# Side-chain replacements in a minibinder against a DUF982 domain-containing protein

The surface covered by the binder combined strand residues, one side of a helix and the neighboring loops, and it presented both nonpolar and charged side chains. It belonged to a DUF982 domain-containing protein from Gammaproteobacteria, of which the sequence used may represent a single domain.

Target sequence: MHLKLMEMLSFTHVTIKSPRTGRVIVVRNVRDALTMLTQYWSRRRGEKHRIACDACRNALDEKLSAEDARAAFVAASLEAGI

Starting minibinder, 66 residues: QSEEEMLMQSSVFRASLAIDMALDKDPTLESALKAAKAFMKKNGITSPRLRRRVLRQAEKDAAEVQ

The two are predicted to dock like this:
């Protein structure tokens, strides 16, 4: 049995709107944030989107804190209007 | 909050993104449930407890989009 669960990298929850349906989405960790950024993000992508992707990857690689990645994710969401 | 609960929440979160894509194309309960089932099959989700949570999420998401 393998219990390596820390790769989720929890952070203070962030509430955003789905870029597709406008439904409320609660993001609770770096891995879920990265999934949103890479697979389910809005068409309004810019510098903040790229920075957030890098920050989430760096946090998963233990080069950045989860809360710093969260801050980058929030900035990307503001850029996208979600 | 247990590590198991965090993993279940993340699985449900990922399912909700797949459900959201289906609802964007077809905003019906049937579409949401089909997407939830497809997600669970593709990702090997067999736990009855986790399956119930994913299906409940599909119902909630479908209701939210009317």
């Amino acid at each position: 049995m393998h219990l390596k669960l820390m790769e989720m990298l929890s952070f203070t929850h962030v509430t955003i709107k789905s870029p597709r349906t406008g439904r409320v989405i609660v993001v609770r960790n770096v891995r879920d944030a990265l999934t949103m950024l890479t697979q389910y993000w809005s068409r309004r992508r810019g510098e903040k989107h790229r920075i957030a992707c890098d920050a989430c990857r760096n946090a998963l690689d233990e080069k950045l804190s989860a809360e710093d990645a969260r801050a980058a994710f929030v900035a990307a969401s503001l850029e996208a209007g979600i | 909050q247990s590590e198991e609960e965090m993993l279940m929440q993340s699985s449900v979160f990922r399912a909700s993104l797949a459900i959201d894509m289906a609802l964007d194309k077809d905003p019906t309960l049937e579409s949401a449930l089909k997407a939830a089932k497809a997600f669970m099959k593709k990702n090997g989700i067999t736990s009855p407890r986790l399956r119930r949570r994913v299906l409940r999420q599909a119902e909630k998401d479908a209701a939210e989009v009317q």

All structures and changes in binding described here were predicted by computation, and none was measured.

In the starting model, the binder's first helix laid Leu7, Ser10, Phe13, Leu17, Asp20, Met21 and Asp24 against the target, while its third helix contributed Asp61, Glu64 and Val65. A script chose the replacements. Each design was made from, and compared with, the best sequence so far, called the reference, which was initially the starting minibinder.

## 1. F13A

F13A gave a much poorer predicted binder. In the reference, Phe13 projected from the first helix onto target Ile25, Val27 and Asp32, whereas the alanine design could not be placed reliably on the target. A methyl group probably could not cover the nonpolar strand surface that the ring had buried.

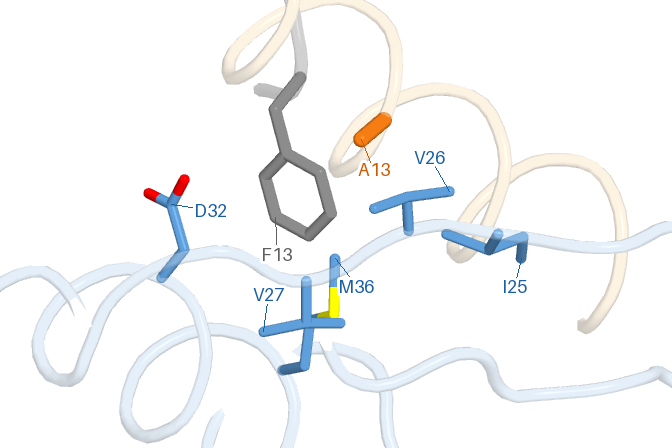
F13A, with the old side chain in gray, the new one in orange, and target residues including Ile25, Val27 and Asp32 in blue. The close-ups each come from a single predicted structure, whose polar contacts are dashed; the text goes by what most predictions agree on, which may be fewer bonds.

## 2. E4I and L17V

The calculation disfavored E4I with L17V. Binder position 4 had no persistent target contact in either form, and Val17 met target Tyr40 as leucine had. Binder Asp20 gained a hydrogen bond to Tyr40, but binder Met21 lost its contact with target Arg20. Both new side chains were β-branched and may have suited the first helix less well, although their effects were not separated.

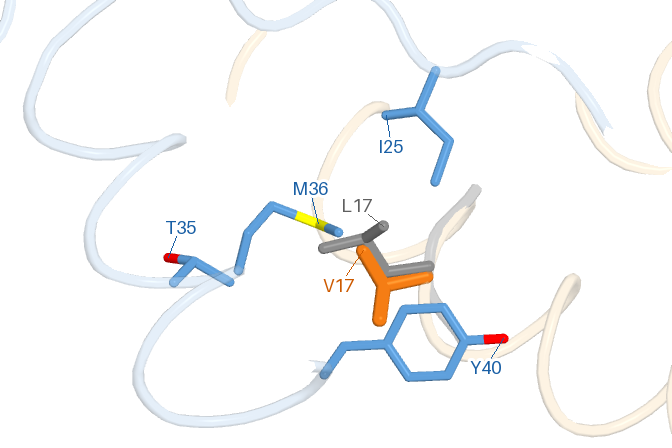
L17V beside target Ile25, Thr35, Met36 and Tyr40.

## 3. D20L and E64M

Together, D20L and E64M were strongly disfavored. Binder Asp20 had hydrogen-bonded to target Ser18 and Thr21, binder Glu64 had done so to the backbone of target Val24, and both had formed salt bridges with target Arg23. No dependable complex emerged after the replacements, presumably because nonpolar side chains could not sustain this polar network.

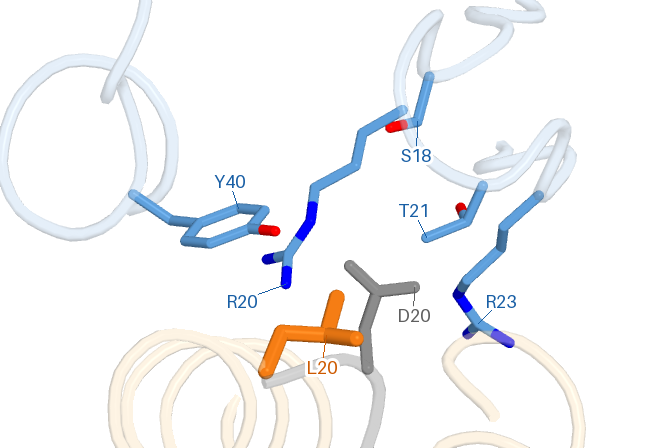
D20L among target Ser18, Thr21, Arg23 and Tyr40.

## 4. E4K and F13M

The design carrying E4K and F13M was a poorer predicted binder. Binder position 4 again stayed out of the interface. Met13 kept target Ile25 and Asp32 and reached Met36, but gave up Val27. Among other shifts, binder Arg14 gained a salt bridge to target Asp32 while binder Glu64 lost its bridge to target Arg23. Flexible methionine may have been only a partial substitute for the flat ring, though E4K could also have contributed.

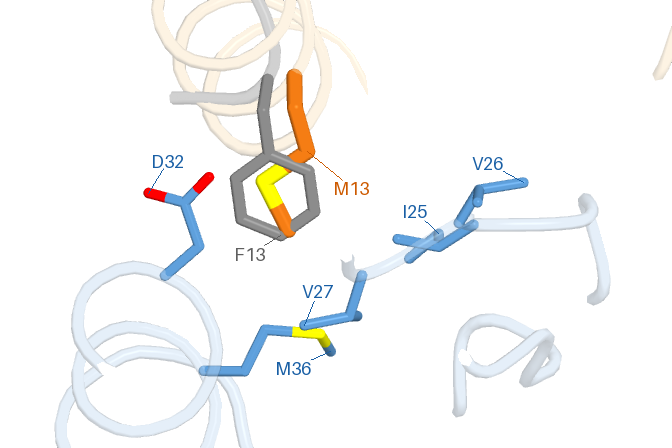
F13M facing target Ile25, Val27, Asp32 and Met36.

## 5. L17M and E64R

Combining L17M with E64R also produced a poorer predicted binder. Binder Met17 retained target Tyr40 and added Ile25. On the third helix, Arg64 still lay against target Arg23, but the salt bridge and the hydrogen bond to the target's Val24 backbone were gone. The cost of reversing that charge plausibly exceeded any benefit from the added packing.

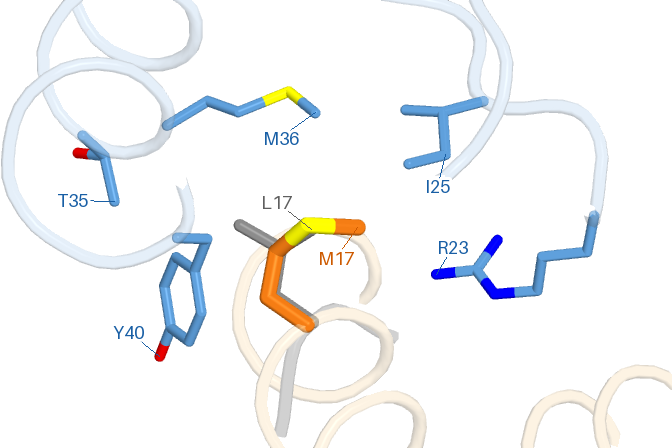
L17M near target Ile25, Met36 and Tyr40.

## 6. A18S and D20R

A18S with D20R was heavily disfavored by the calculation. Binder Ala18 had only grazed target Tyr40, whereas binder Asp20 had engaged target Ser18, Thr21 and Arg23. The new design's placement was too uncertain for contacts to be assigned. A long cation beside target Arg20 and Arg23 seemed the likelier source of the loss.

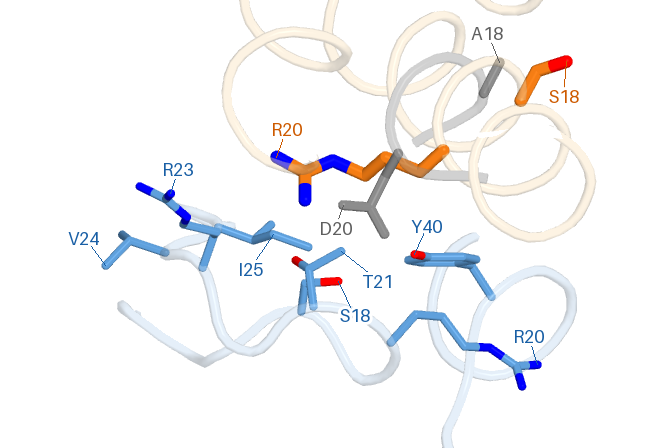
D20R and A18S with target Ser18, Arg20, Thr21, Arg23 and Tyr40.

## 7. L7E and L17Q

L7E and L17Q left predicted binding essentially unchanged, and the reference was kept. Binder position 7 exchanged nonpolar contact with target Leu5 for a salt bridge to target Arg31, while binder Gln17 rested against target Met36 as well as Tyr40. Either both positions tolerated polar side chains, or a gain at one offset a loss at the other.

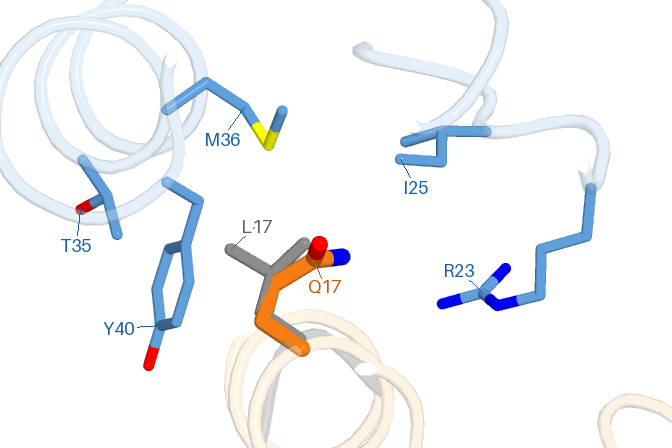
L17Q alongside target Ile25, Met36 and Tyr40.

## 8. E64R

On its own, E64R was disfavored. As in design 5, binder Arg64 touched target Arg23 but lost the salt bridge and the backbone hydrogen bond to target Val24. Binder Val65 also parted from Arg23, while binder Ser16 gained a hydrogen bond to it. This replacement was thus sufficient for a predicted loss without L17M, probably because it turned an attraction into a repulsion.

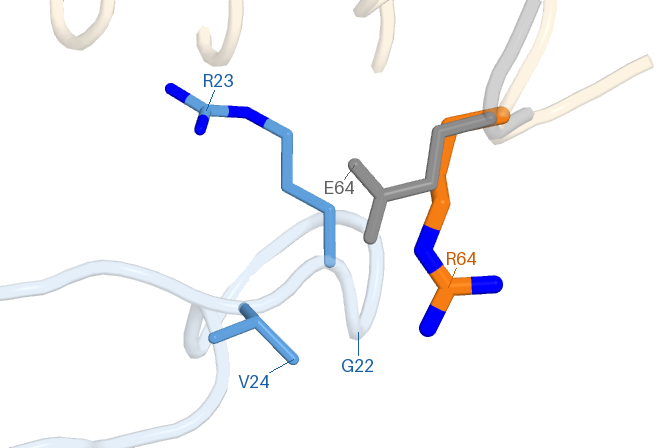
E64R next to target Gly22, Arg23 and Val24.

## 9. E3I and D20S

A far poorer predicted binder resulted from E3I and D20S. Near the binder's amino terminus, Glu3 had only brushed target Leu3, Leu5 and Met6. The new design found no well-defined position on the target. Serine can form hydrogen bonds, but at binder position 20 it probably lacked the reach and charge to engage target Ser18, Thr21 and Arg23 together.

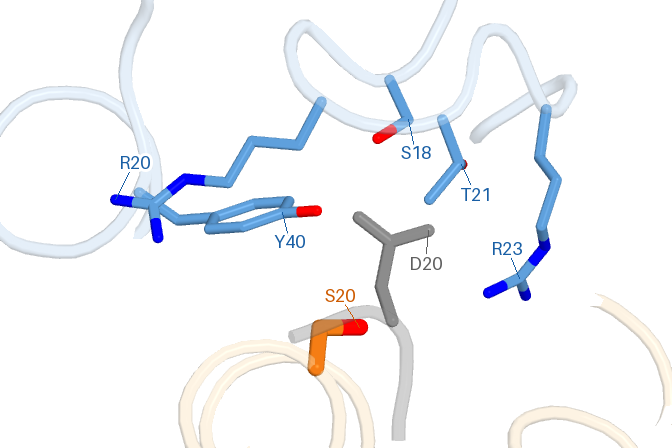
D20S opposite target Ser18, Thr21 and Arg23.

## 10. M6K and S16D

M6K and S16D yielded a better predicted binder, which became the reference. Binder Met6 had lightly touched target Ser10, and Lys6 made no lasting contact in this model. At binder position 16, a marginal contact with target Arg23 became a salt bridge. Another carboxylate beside that arginine, one helical turn from binder Asp20, was the most evident explanation, although it was not tested alone.

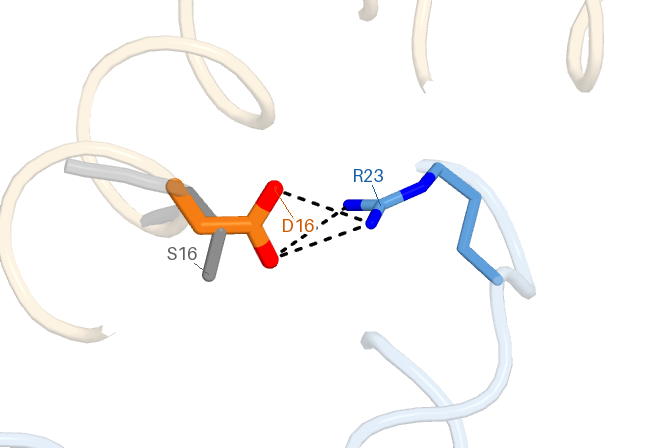
S16D with target Arg23.

## 11. D20Y

The single replacement D20Y was strongly disfavored. The tyrosine spread over target Ile16, Ser18, Arg23, Ile25 and Met36 and hydrogen-bonded to the Ser18 backbone. However, the binder shifted, the hydrogen bond to target Thr21 disappeared, and binder positions 20 and 64 both lost their salt bridges to target Arg23. Broader packing apparently could not compensate for the loss of a small, well-placed charge.

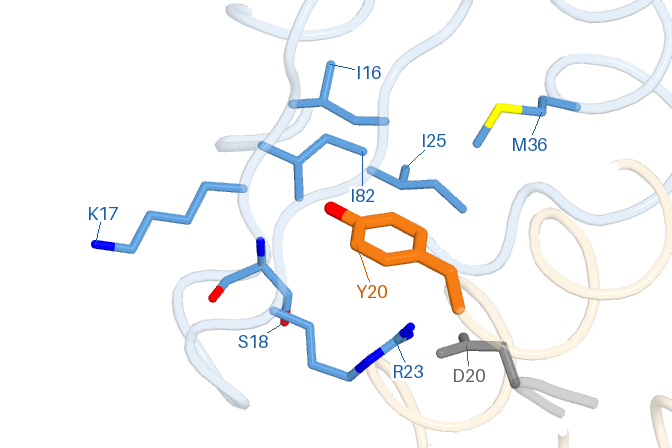
D20Y amid target Ile16, Ser18, Arg23, Ile25 and Met36.

## 12. L7M and S47D

The calculation favored L7M with S47D, and both were carried forward. In the reference, binder Leu7 had scarcely reached target Met8, whereas the longer methionine settled against it. Position 47 lay in a binder loop and had no regular target contact as either serine or aspartate. The gain may have come from closer packing at the edge of the site, from an effect within the binder, or from both.

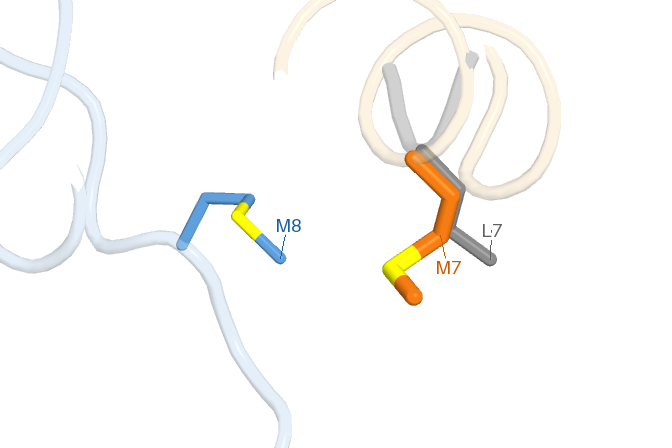
L7M beside target Met8.

## 13. M21K

With M21K, the design was a better predicted binder and replaced the reference. Like methionine, binder Lys21 lay along target Arg20 and Tyr40, and its backbone now also hydrogen-bonded to Tyr40. Lysine's long aliphatic stem presumably preserved the packing while its tip suited exposure to water. Its positive charge nevertheless sat close to that of target Arg20, so the contacts explained the gain only in part.

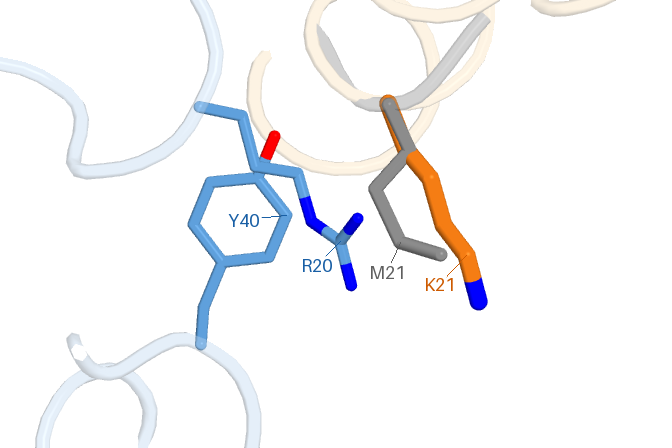
M21K with target Arg20 and Tyr40.

## 14. M7Y and L23S

M7Y and L23S made a much poorer predicted binder. Binder Met7 had only skimmed target Glu7 and Met8 in this reference, and Tyr7 held no consistent contact. Binder position 23 traded a faint contact with target Thr21 for a hydrogen bond to target Arg23. The binder also moved, separating its Ser10, Phe13 and Asp16 from their respective interactions with target Asp32, Val27 and Arg23. That displacement probably caused the loss, but could not be assigned to either replacement.

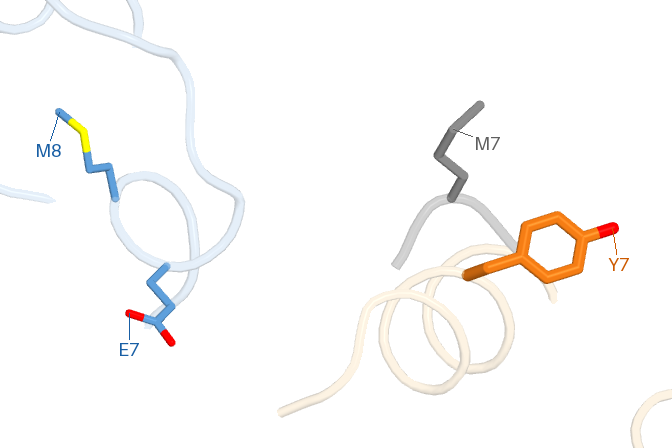
M7Y near target Glu7 and Met8.

## 15. K6Q and D16S

The pair K6Q and D16S was disfavored. Binder Lys6, which in this reference rested on target Met8, gave way to a glutamine with only glancing contacts to target Met8 and Ser10. Restoring serine at binder position 16 removed the salt bridge to target Arg23. This agreed with the reading of design 10, although the same two positions had again changed together.

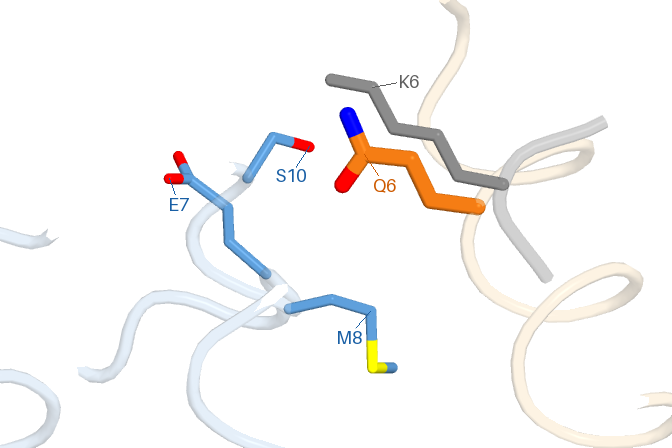
K6Q by target Glu7, Met8 and Ser10.

## 16. R14Q and D16P

The calculation strongly disfavored R14Q with D16P. Binder Arg14 had no stable target partner, whereas binder Asp16 had been paired with target Arg23. No trustworthy arrangement of the new complex was obtained. Besides removing the charge, proline cannot donate a backbone hydrogen bond, and it may have distorted the helix between binder Phe13 and Asp20.

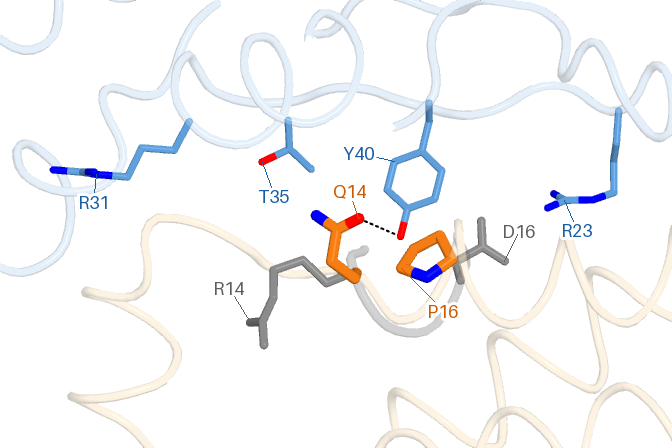
R14Q and D16P with target Arg23, Arg31, Thr35 and Tyr40.

## 17. R14K and Q57M

R14K together with Q57M gave a poorer predicted binder. Binder Lys14 just reached target Thr35, and position 57 in the third helix lost a tenuous contact with target Arg23. Elsewhere, binder Leu17 gained target Met36, while binder Ser10 lost its contact with target Met8 and its hydrogen bond to target Asp32. These indirect losses may have mattered, since the contacts of the replaced residues offered little explanation.

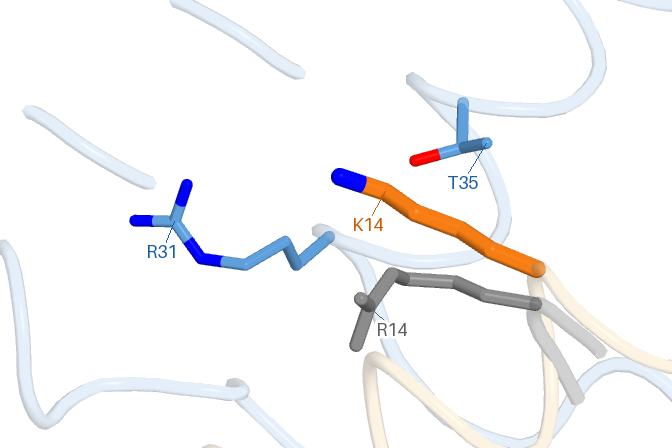
R14K facing target Arg31 and Thr35.

## 18. D16T and D20E

The design with D16T and D20E was a far poorer predicted binder. Binder Thr16 formed a hydrogen bond to target Arg23 in place of a salt bridge. Binder Glu20 kept target Ser18, Thr21 and Arg23, but lost the packing and hydrogen bond to target Tyr40 that aspartate made in this reference. The backbone bond from binder Lys21 to Tyr40 also vanished. One extra methylene may have upset a close fit, compounded by the loss of charge at position 16.

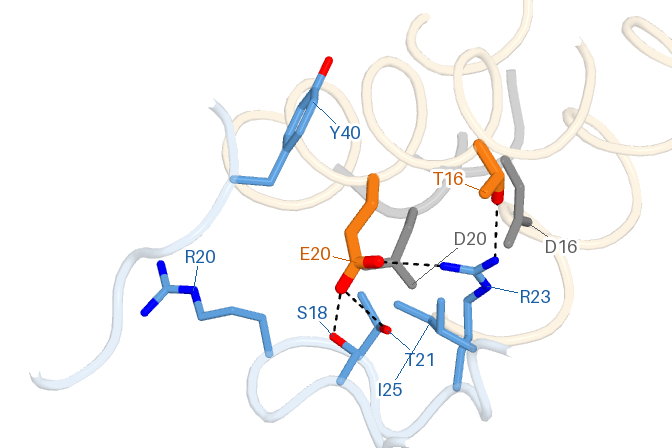
D20E and D16T among target Ser18, Thr21, Arg23 and Tyr40.

## 19. D61E and V65E

D61E and V65E, both in the third helix, were disfavored by the calculation. Binder Glu61 preserved the packing and salt bridge with target Arg23. Binder Glu65 lost valine's contact with that arginine and only grazed target Thr21, and the neighboring Glu64 lost its salt bridge. More negative charge therefore did not ensure a gain, perhaps because the crowded carboxylates repelled one another.

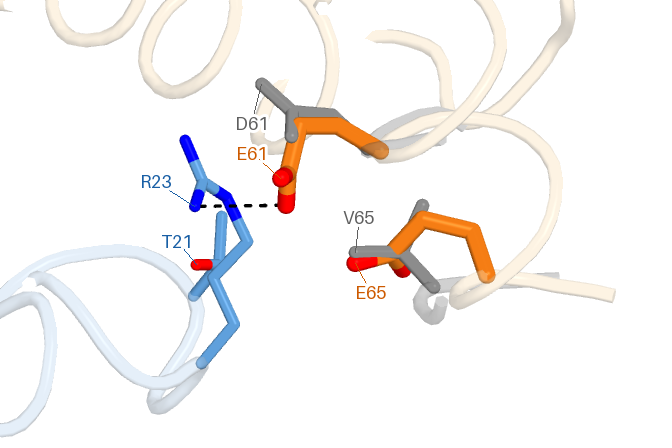
D61E and V65E beside target Thr21 and Arg23.

## The final design and the preferences of the target

Design 13 was the best overall and a far better predicted binder than the starting sequence. It carried M6K, L7M, S16D, M21K and S47D, and its interface was modelled with confidence.

Final sequence: QSEEEKMMQSSVFRADLAIDKALDKDPTLESALKAAKAFMKKNGITDPRLRRRVLRQAEKDAAEVQ

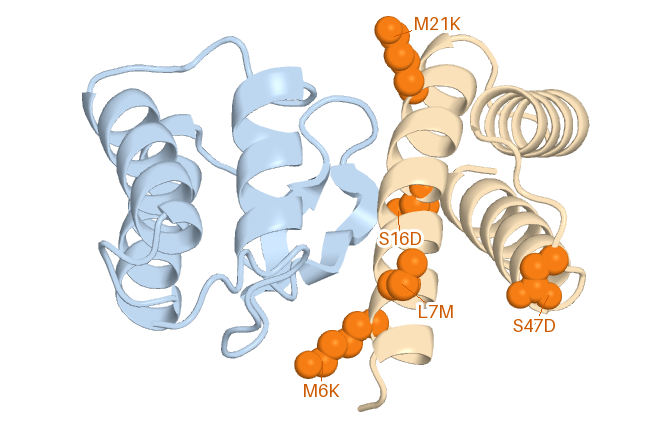
The final complex, with the target in pale blue, the binder in pale orange and the side chains that differ from the start as orange spheres.

The predictions favored a binder whose first helix carried two anchors. One was a large nonpolar side chain, Phe13, over target Ile25, Val27, Asp32 and Met36. The other was a short carboxylate, Asp20, linking target Ser18, Thr21, Arg23 and Tyr40, and every design that replaced it was strongly disfavored. Binder Asp16, Asp61 and Glu64 completed an acidic surround for target Arg23, with Val65 providing nonpolar contact.

Toward the edges, the favored binder placed Lys6 against target Met8, Ser10 in a hydrogen bond with target Asp32, Leu17 and Lys21 against target Tyr40, and Asp24 in a salt bridge with target Arg20. Of the retained replacements, only M21K was shown to be favored on its own. The predictions argued against shrinking binder position 13, altering the size or charge of position 20, and placing a positive charge at position 64. Less directly, through paired replacements, they also disfavored removing the acid at position 16, particularly for proline, and crowding more acid into the end of the third helix.